The target is the bacterial addiction module toxin RelE: MRYSVVFTVAAAEDFRQLDGSLKEPVSKQLRKLETAPRLGEHLGNRAGLDLTGYYKLYVAKKSIRIVYRIIDHEILVEVVAIGRREDLTIYQEALKRLKHKNR

The starting design is an 81-residue minibinder: QQQLEEQLEELEDRVFDEVDEYIIPAAISILRLEEAGGDSEARKEARENAIQGFEKALQIYESGKEEIEALKEAVEQQQQQ

The two are predicted to dock like this:
């Protein structure tokens, strides 16, 4: 059975922003998910959260992190984030916005 | 020299493996916040989970960052010899 690999809008932008030398290694790993969607590490229950169906993969000596989920009834793998593990600036901004809006 | 570079790589892996244990669930909580629609309790829970995860991840990063920078400086000094 062959899964379709799709990107969220954010993940597509993440991929486009990758250094050119990283696009092929990342693409190679993503293509493996078409026939081996459970290749990554299943996240399961993490930090008290139920993350069933979400997986992580690392690429390029663990410098690049890919997060994806499997939607079995649609035979889909949806990539939700790609990025350098060392780049936390996005998350610092997200935290500011979450706390400022007081929602 | 080369051993120092390996020590740096191992330290970075240890720090960021721990950061990832909190940052990844927090990022998924953001996705759930976007998917919750009008369910106000689900939105509140997802927001709180995202905040807690990002805060913890940043604390771990800030704690490990000083060691990483010190080791990077040591690597650079050896390369100048």
């Amino acid at each position: 059975m062959r899964y379709s690999v799709v990107f969220t809008v954010a993940a597509a932008e993440d991929f486009r922003q990758l250094d050119g030398s990283l696009k092929e290694p990342v693409s190679k790993q993503l293509r493996k998910l078409e026939t081996a969607p459970r290749l990554g590490e299943h996240l399961g229950n993490r930090a008290g959260l139920d993350l069933t169906g979400y997986y992580k993969l690392y690429v390029a000596k663990k410098s690049i992190r890919i997060v994806y989920r499997i939607i079995d009834h649609e035979i889909l793998v949806e990539v939700v984030a790609i990025g350098r593990r060392e780049d936390l600036t996005i998350y610092q901004e997200a935290l500011k916005r979450l706390k400022h809006k007081n929602r | 020299q080369q051993q120092l570079e390996e020590q740096l790589e191992e330290l970075e892996d240890r720090v960021f493996d721990e950061v990832d244990e909190y940052i990844i669930p927090a990022a998924i909580s953001i996705l759930r916040l976007e998917e919750a629609g009008g369910d106000s309790e689900a939105r509140k829970e997802a927001r709180e989970n995202a905040i807690q995860g990002f805060e913890k991840a940043l604390q771990i990063y800030e704690s490990g960052k000083e060691e990483i920078e010190a080791l990077k400086e040591a690597v650079e000094q050896q390369q100048q010899q």

The binder's first helix lies across the target's strands and adjoining loops, where nonpolar residues such as Leu51 and Val67 border a basic patch that includes Lys62, Arg65 and Arg85. Its second helix meets a helical stretch of the target from Leu88 to Lys99. All structures and effects described here come from computational prediction, and none is measured.

The first trial makes p.Asp20Trp in the first helix. The aspartate forms salt bridges with target Arg65 and Arg85 and a hydrogen bond to target Tyr58. Given this replacement, the variant is expected to bind about as well as the starting design, which is kept. Tryptophan lies against target Arg65, Gly83, Arg85, Leu88 and Tyr91 and hydrogen-bonds to the Arg85 backbone, so added packing may offset the lost charge pairing.

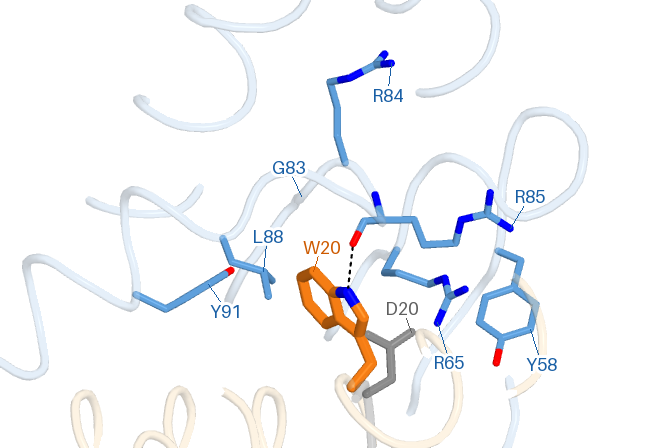
The p.Asp20Trp site, with the old side chain gray, the new one orange, and target residues including Tyr58, Arg65, Arg85 and Tyr91 blue. Each close-up shows one of several predicted models, with close polar atoms joined by dashes; the discussion ignores those that don't recur across predictions.

The next trial, p.Glu6Gln, neutralizes a first-helix residue that has no lasting contact with the target. If it is made, the binder is predicted to bind worse. Glutamine makes no lasting contact either, while binder Ile28 loses target Val67 and binder Leu31 loses target Tyr54. How position 6 causes this is unclear.

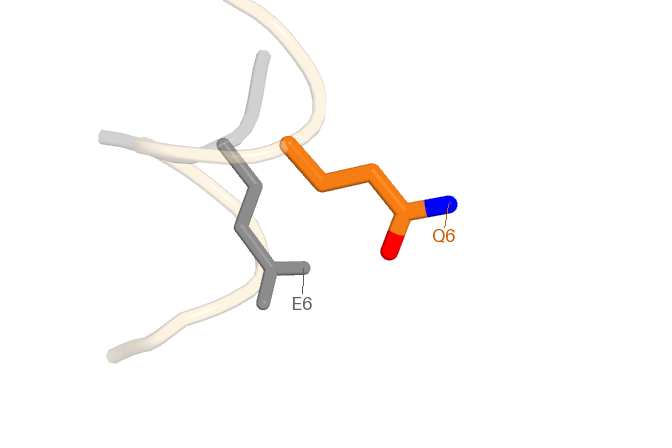
The p.Glu6Gln site, with no target residue near enough to draw.

In the second helix, p.Ile51Tyr replaces an isoleucine nestled among target Leu95, Leu98 and Lys99. The computed effect is strongly unfavorable for binding. Tyrosine retains only Lys99, and the binder's acids rearrange: Asp17 loses target Lys62 and Arg85, and Asp20 trades target Arg85 for Lys56. The large ring probably fits poorly between the helices and shifts the binder.

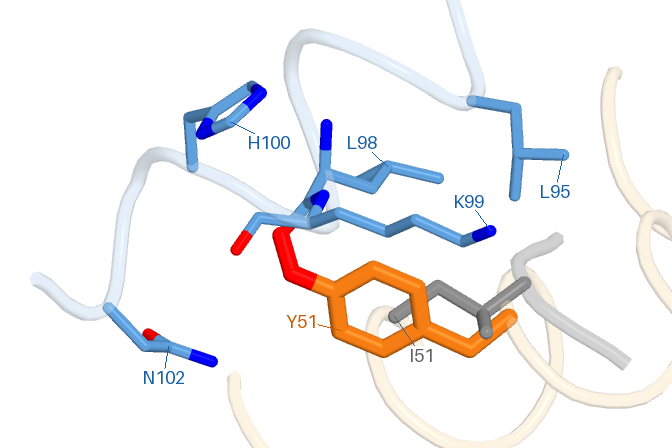
The p.Ile51Tyr site beside target Leu95, Leu98 and Lys99.

Back in the first helix, p.Arg32His replaces an arginine that hydrogen-bonds to the backbone of target Asp50. In this binder, the replacement leaves predicted binding about the same and is not kept. Histidine bonds to target Tyr54 instead, apparently an even exchange.

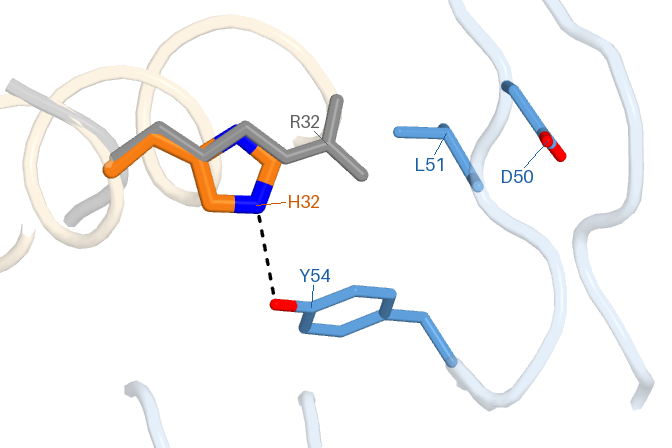
The p.Arg32His site with target Asp50, Leu51 and Tyr54.

The replacement p.Leu58Arg alters a second-helix leucine that rests against target Leu88 and Gln92. The variant shows poorer modelled binding. Arginine finds no stable partner, binder Asp17 loses its bridges to target Lys62 and Arg85, and binder Ile28 parts from target Val67. A flexible, charged side chain seems unable to supply the leucine's packing.

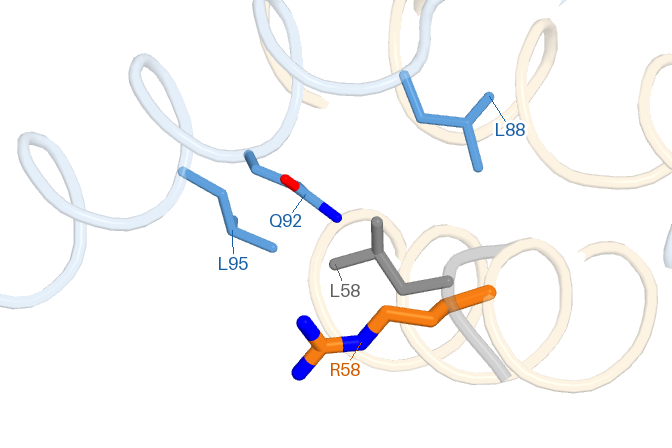
The p.Leu58Arg site with target Leu88, Gln92 and Leu95.

The trial of p.Ile28Met concerns a first-helix residue seated on target Leu51, Tyr54 and Val67. Given this replacement, the variant is expected to fall far short of the best design so far. Its placement on the target is too uncertain for contacts to be read. Both side chains are hydrophobic, which suggests that the compact, branched shape of isoleucine matters here.

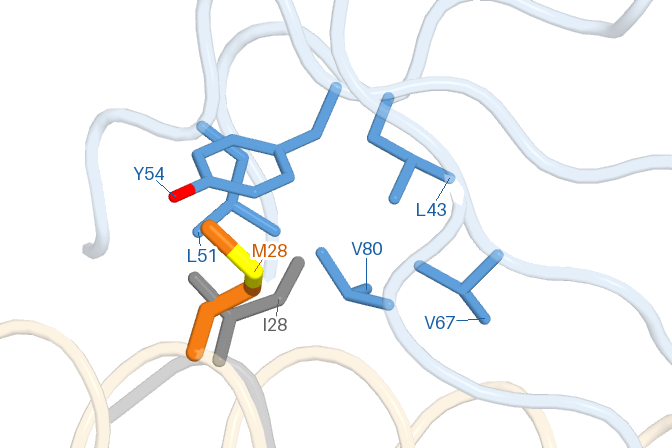
The p.Ile28Met variant laid onto the earlier design's pose, near target Leu51, Tyr54 and Val67.

One turn earlier, p.Ile24Tyr replaces an isoleucine touching target Lys56, Arg65 and Val67. With this change, the binder is predicted to bind about equally well, and isoleucine stays. Tyrosine preserves those contacts, reaches target Leu43 and hydrogen-bonds to target Tyr58. There appears to be room for a ring, although the extra contacts bring no clear gain.

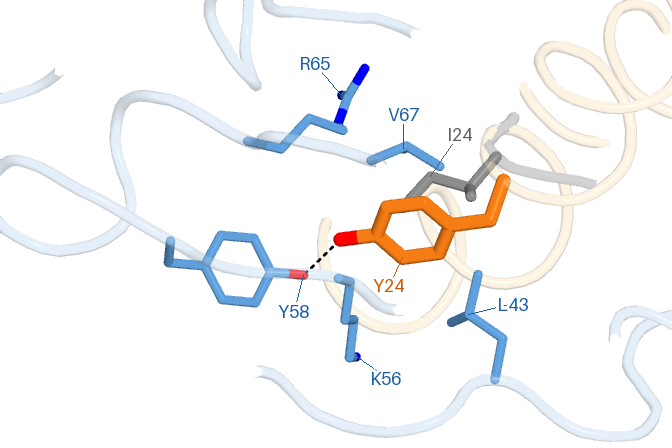
The p.Ile24Tyr site among target Leu43, Lys56, Tyr58, Arg65 and Val67.

In the second helix, p.Phe54Gln removes a ring that lies against target Tyr91, Ala94, Leu95 and Leu98. The predicted effect on binding is unfavorable. Glutamine holds only Tyr91 and Leu95, and binder Asp17 and Asp20 lose their bridges to target Arg85. A smaller, polar amide is probably a poor cover for this hydrophobic face.

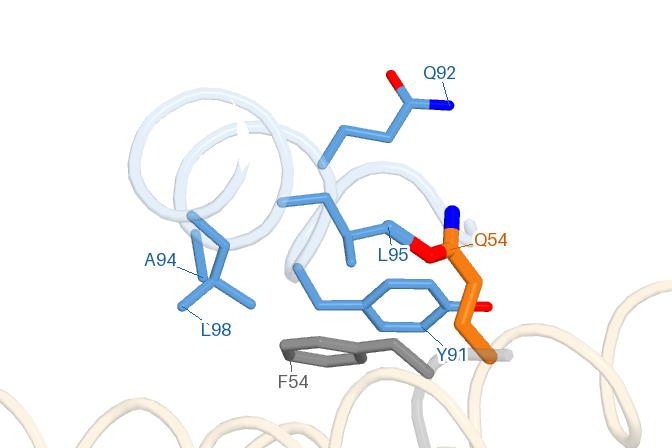
The p.Phe54Gln site against target Tyr91, Ala94, Leu95 and Leu98.

The replacement p.Arg47Lys keeps the positive charge of a second-helix residue that touches target Leu98. In this binder, it reduces computed binding. Lysine still meets Leu98, but binder Asp20 loses its bridge to target Arg85. Charge alone seems not to account for arginine's contribution, though the local contacts do not reveal what does.

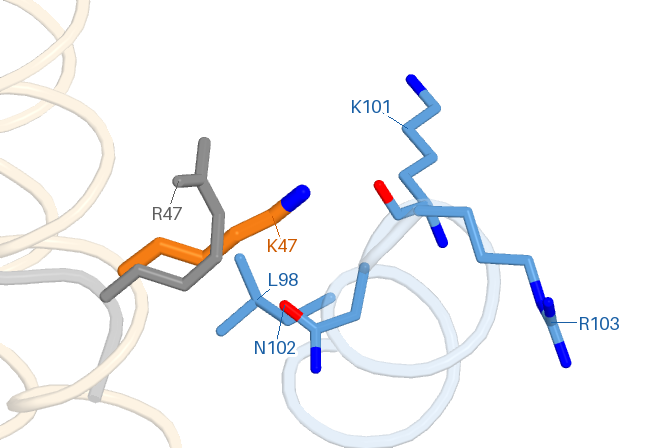
The p.Arg47Lys site near target Leu98, Lys101, Asn102 and Arg103.

With p.Leu58Tyr, an aromatic ring takes the place of the leucine beside target Leu88 and Gln92. The variant shows essentially unchanged predicted binding and is not carried forward. Tyrosine gives up Leu88 but both touches and hydrogen-bonds to Gln92. Unlike arginine, it stays engaged with the target, which may explain why it is tolerated.

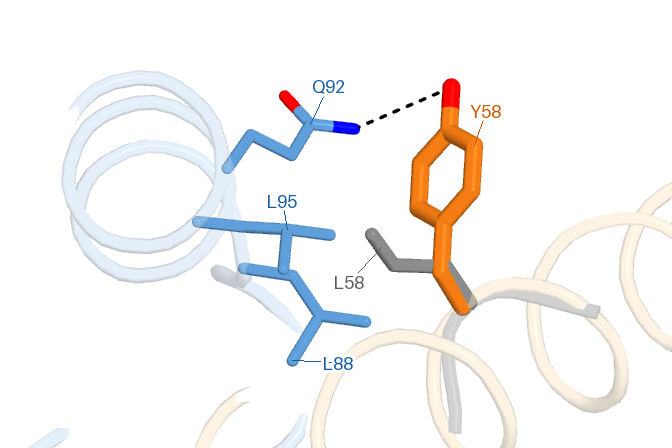
The p.Leu58Tyr site with target Leu88, Gln92 and Leu95.

The trial of p.Arg47Val substitutes a short, nonpolar side chain for the arginine against target Leu98. Given this replacement, the variant is expected to bind less well than the best design so far. Valine also touches Leu98, while binder Asp17 and Asp20 leave target Arg85 and pair with target Lys56. Nonpolar contact with Leu98 is apparently not enough.

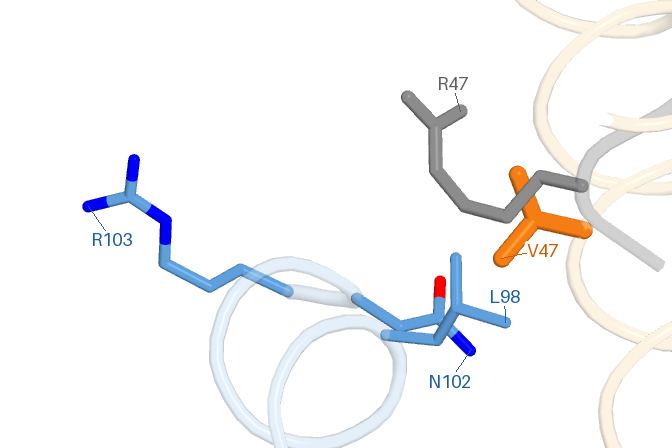
The p.Arg47Val site near target Leu98, Asn102 and Arg103.

At the same position beside target Leu98, p.Arg47Asp reverses the charge. If it is made, the binder is predicted to bind worse. Aspartate keeps Leu98 and gains a salt bridge to target Lys101, yet binder Asp17 and Asp20 again lose target Arg85. Lysine, valine and aspartate all cost Asp20 that bridge, so arginine may help set the binder's overall seating.

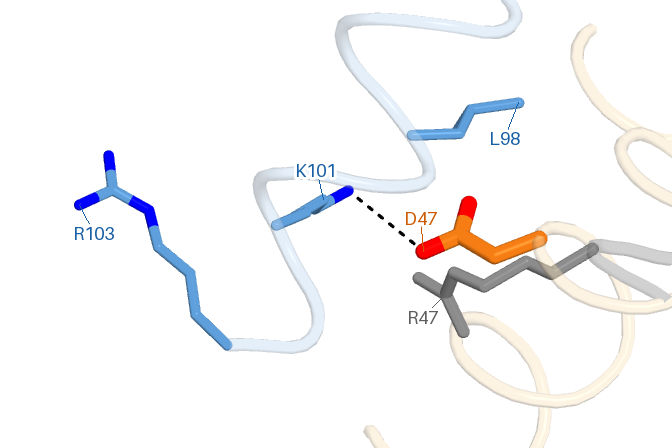
The p.Arg47Asp site near target Leu98, Lys101 and Arg103.

The replacement p.Arg32Tyr exchanges the arginine bonded to the backbone of target Asp50 for a large ring. The modelled effect is unfavorable for binding. Tyrosine only grazes target Tyr54, while binder Ile28 and Leu31 lose target Val67 and Tyr54, respectively. Comparison with arginine and histidine suggests that this position benefits from a hydrogen bond to the target.

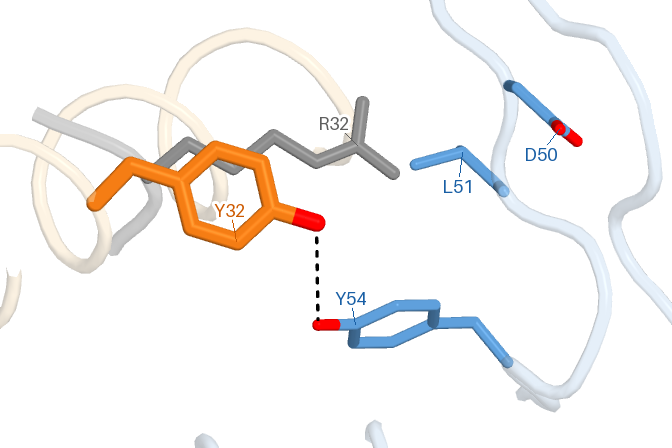
The p.Arg32Tyr site with target Asp50, Leu51 and Tyr54.

In the first helix, p.Glu12Lys reverses the charge of a glutamate lying close to target Glu86. In this binder, the replacement boosts predicted binding, and the variant succeeds the starting design as the best design so far. Lysine forms a salt bridge with Glu86, and binder Asp20 settles against target Arg85, although binder Leu31 loses target Tyr54. Turning repulsion into attraction is the likely source of the gain.

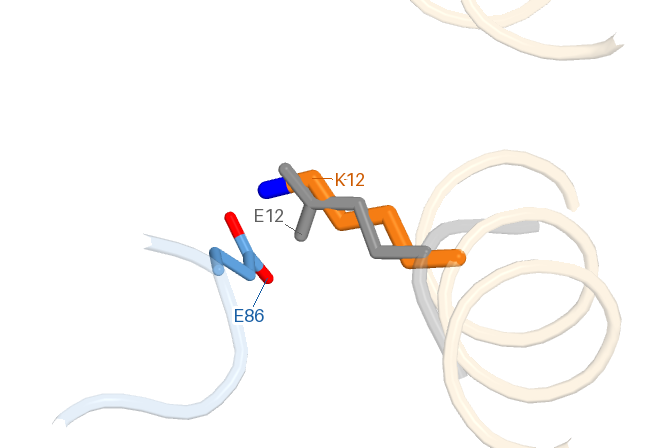
The p.Glu12Lys site opposite target Glu86.

With Lys12 retained, p.Ala27Ile enlarges a first-helix alanine that has no persistent target contact. The variant shows better computed binding and becomes the best design so far. Isoleucine reaches target Ala81 and Tyr91 at no cost to other contacts, probably filling a space that alanine leaves open.

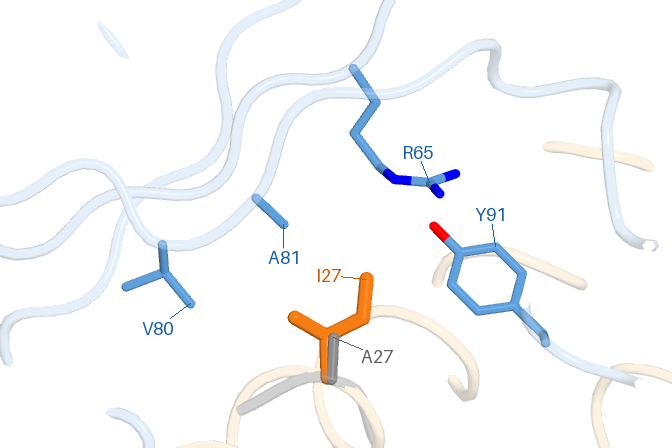
The p.Ala27Ile site among target Arg65, Val80, Ala81 and Tyr91.

On the design carrying Lys12 and Ile27, p.Phe16Arg replaces a first-helix ring lying against target Arg85 and Glu86. Given this replacement, the variant is expected roughly to equal the best design so far, and phenylalanine stays. Arginine forms a salt bridge with Glu86 and touches Arg85, with a backbone hydrogen bond, but also brings like charge near it. The binder loses the bridges from Lys12, Asp13 and Asp17 to target Glu86, Arg85 and Lys62, respectively, so gains and losses plausibly cancel.

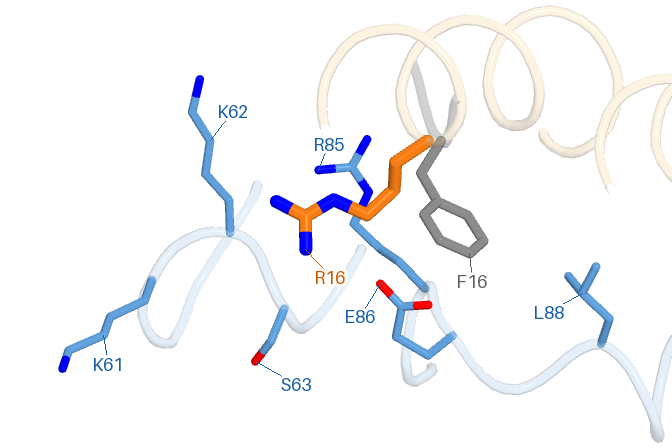
The p.Phe16Arg site near target Lys62, Arg85 and Glu86.

The best design overall carries p.Glu12Lys and p.Ala27Ile and is predicted to bind far better than the starting design, with a confidently modelled interface: QQQLEEQLEELKDRVFDEVDEYIIPAIISILRLEEAGGDSEARKEARENAIQGFEKALQIYESGKEEIEALKEAVEQQQQQ

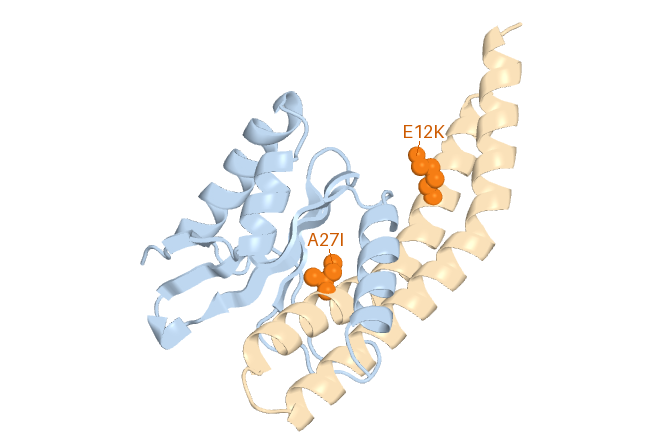
The whole final complex, with the target pale blue, the binder pale orange, and binder Lys12 and Ile27 as orange spheres.

Against RelE, the predictions favor a closely fitted hydrophobic center. On the binder's first helix, this means isoleucine at 27, reaching target Ala81 and Tyr91, and at 28, against target Leu51, Tyr54 and Val67. On the second, it means Ile51 and Phe54 over target Leu95 and Leu98, with leucine or tyrosine at 58. Around this center they favor complementary polar groups: binder Lys12 opposite target Glu86, binder Asp13, Asp17 and Asp20 facing the basic patch, a hydrogen-bonding arginine or histidine at 32, and arginine at 47.

The binder tolerates arginine at 16, tryptophan at 20 and tyrosine at 24 without predicted gain, so new contacts alone do not assure improvement. The predictions most strongly disfavor methionine at 28 and tyrosine at 51. They also argue against an acid facing target Glu86, glutamine at 6 or 54, tyrosine at 32, arginine at 58, and lysine, valine or aspartate at 47.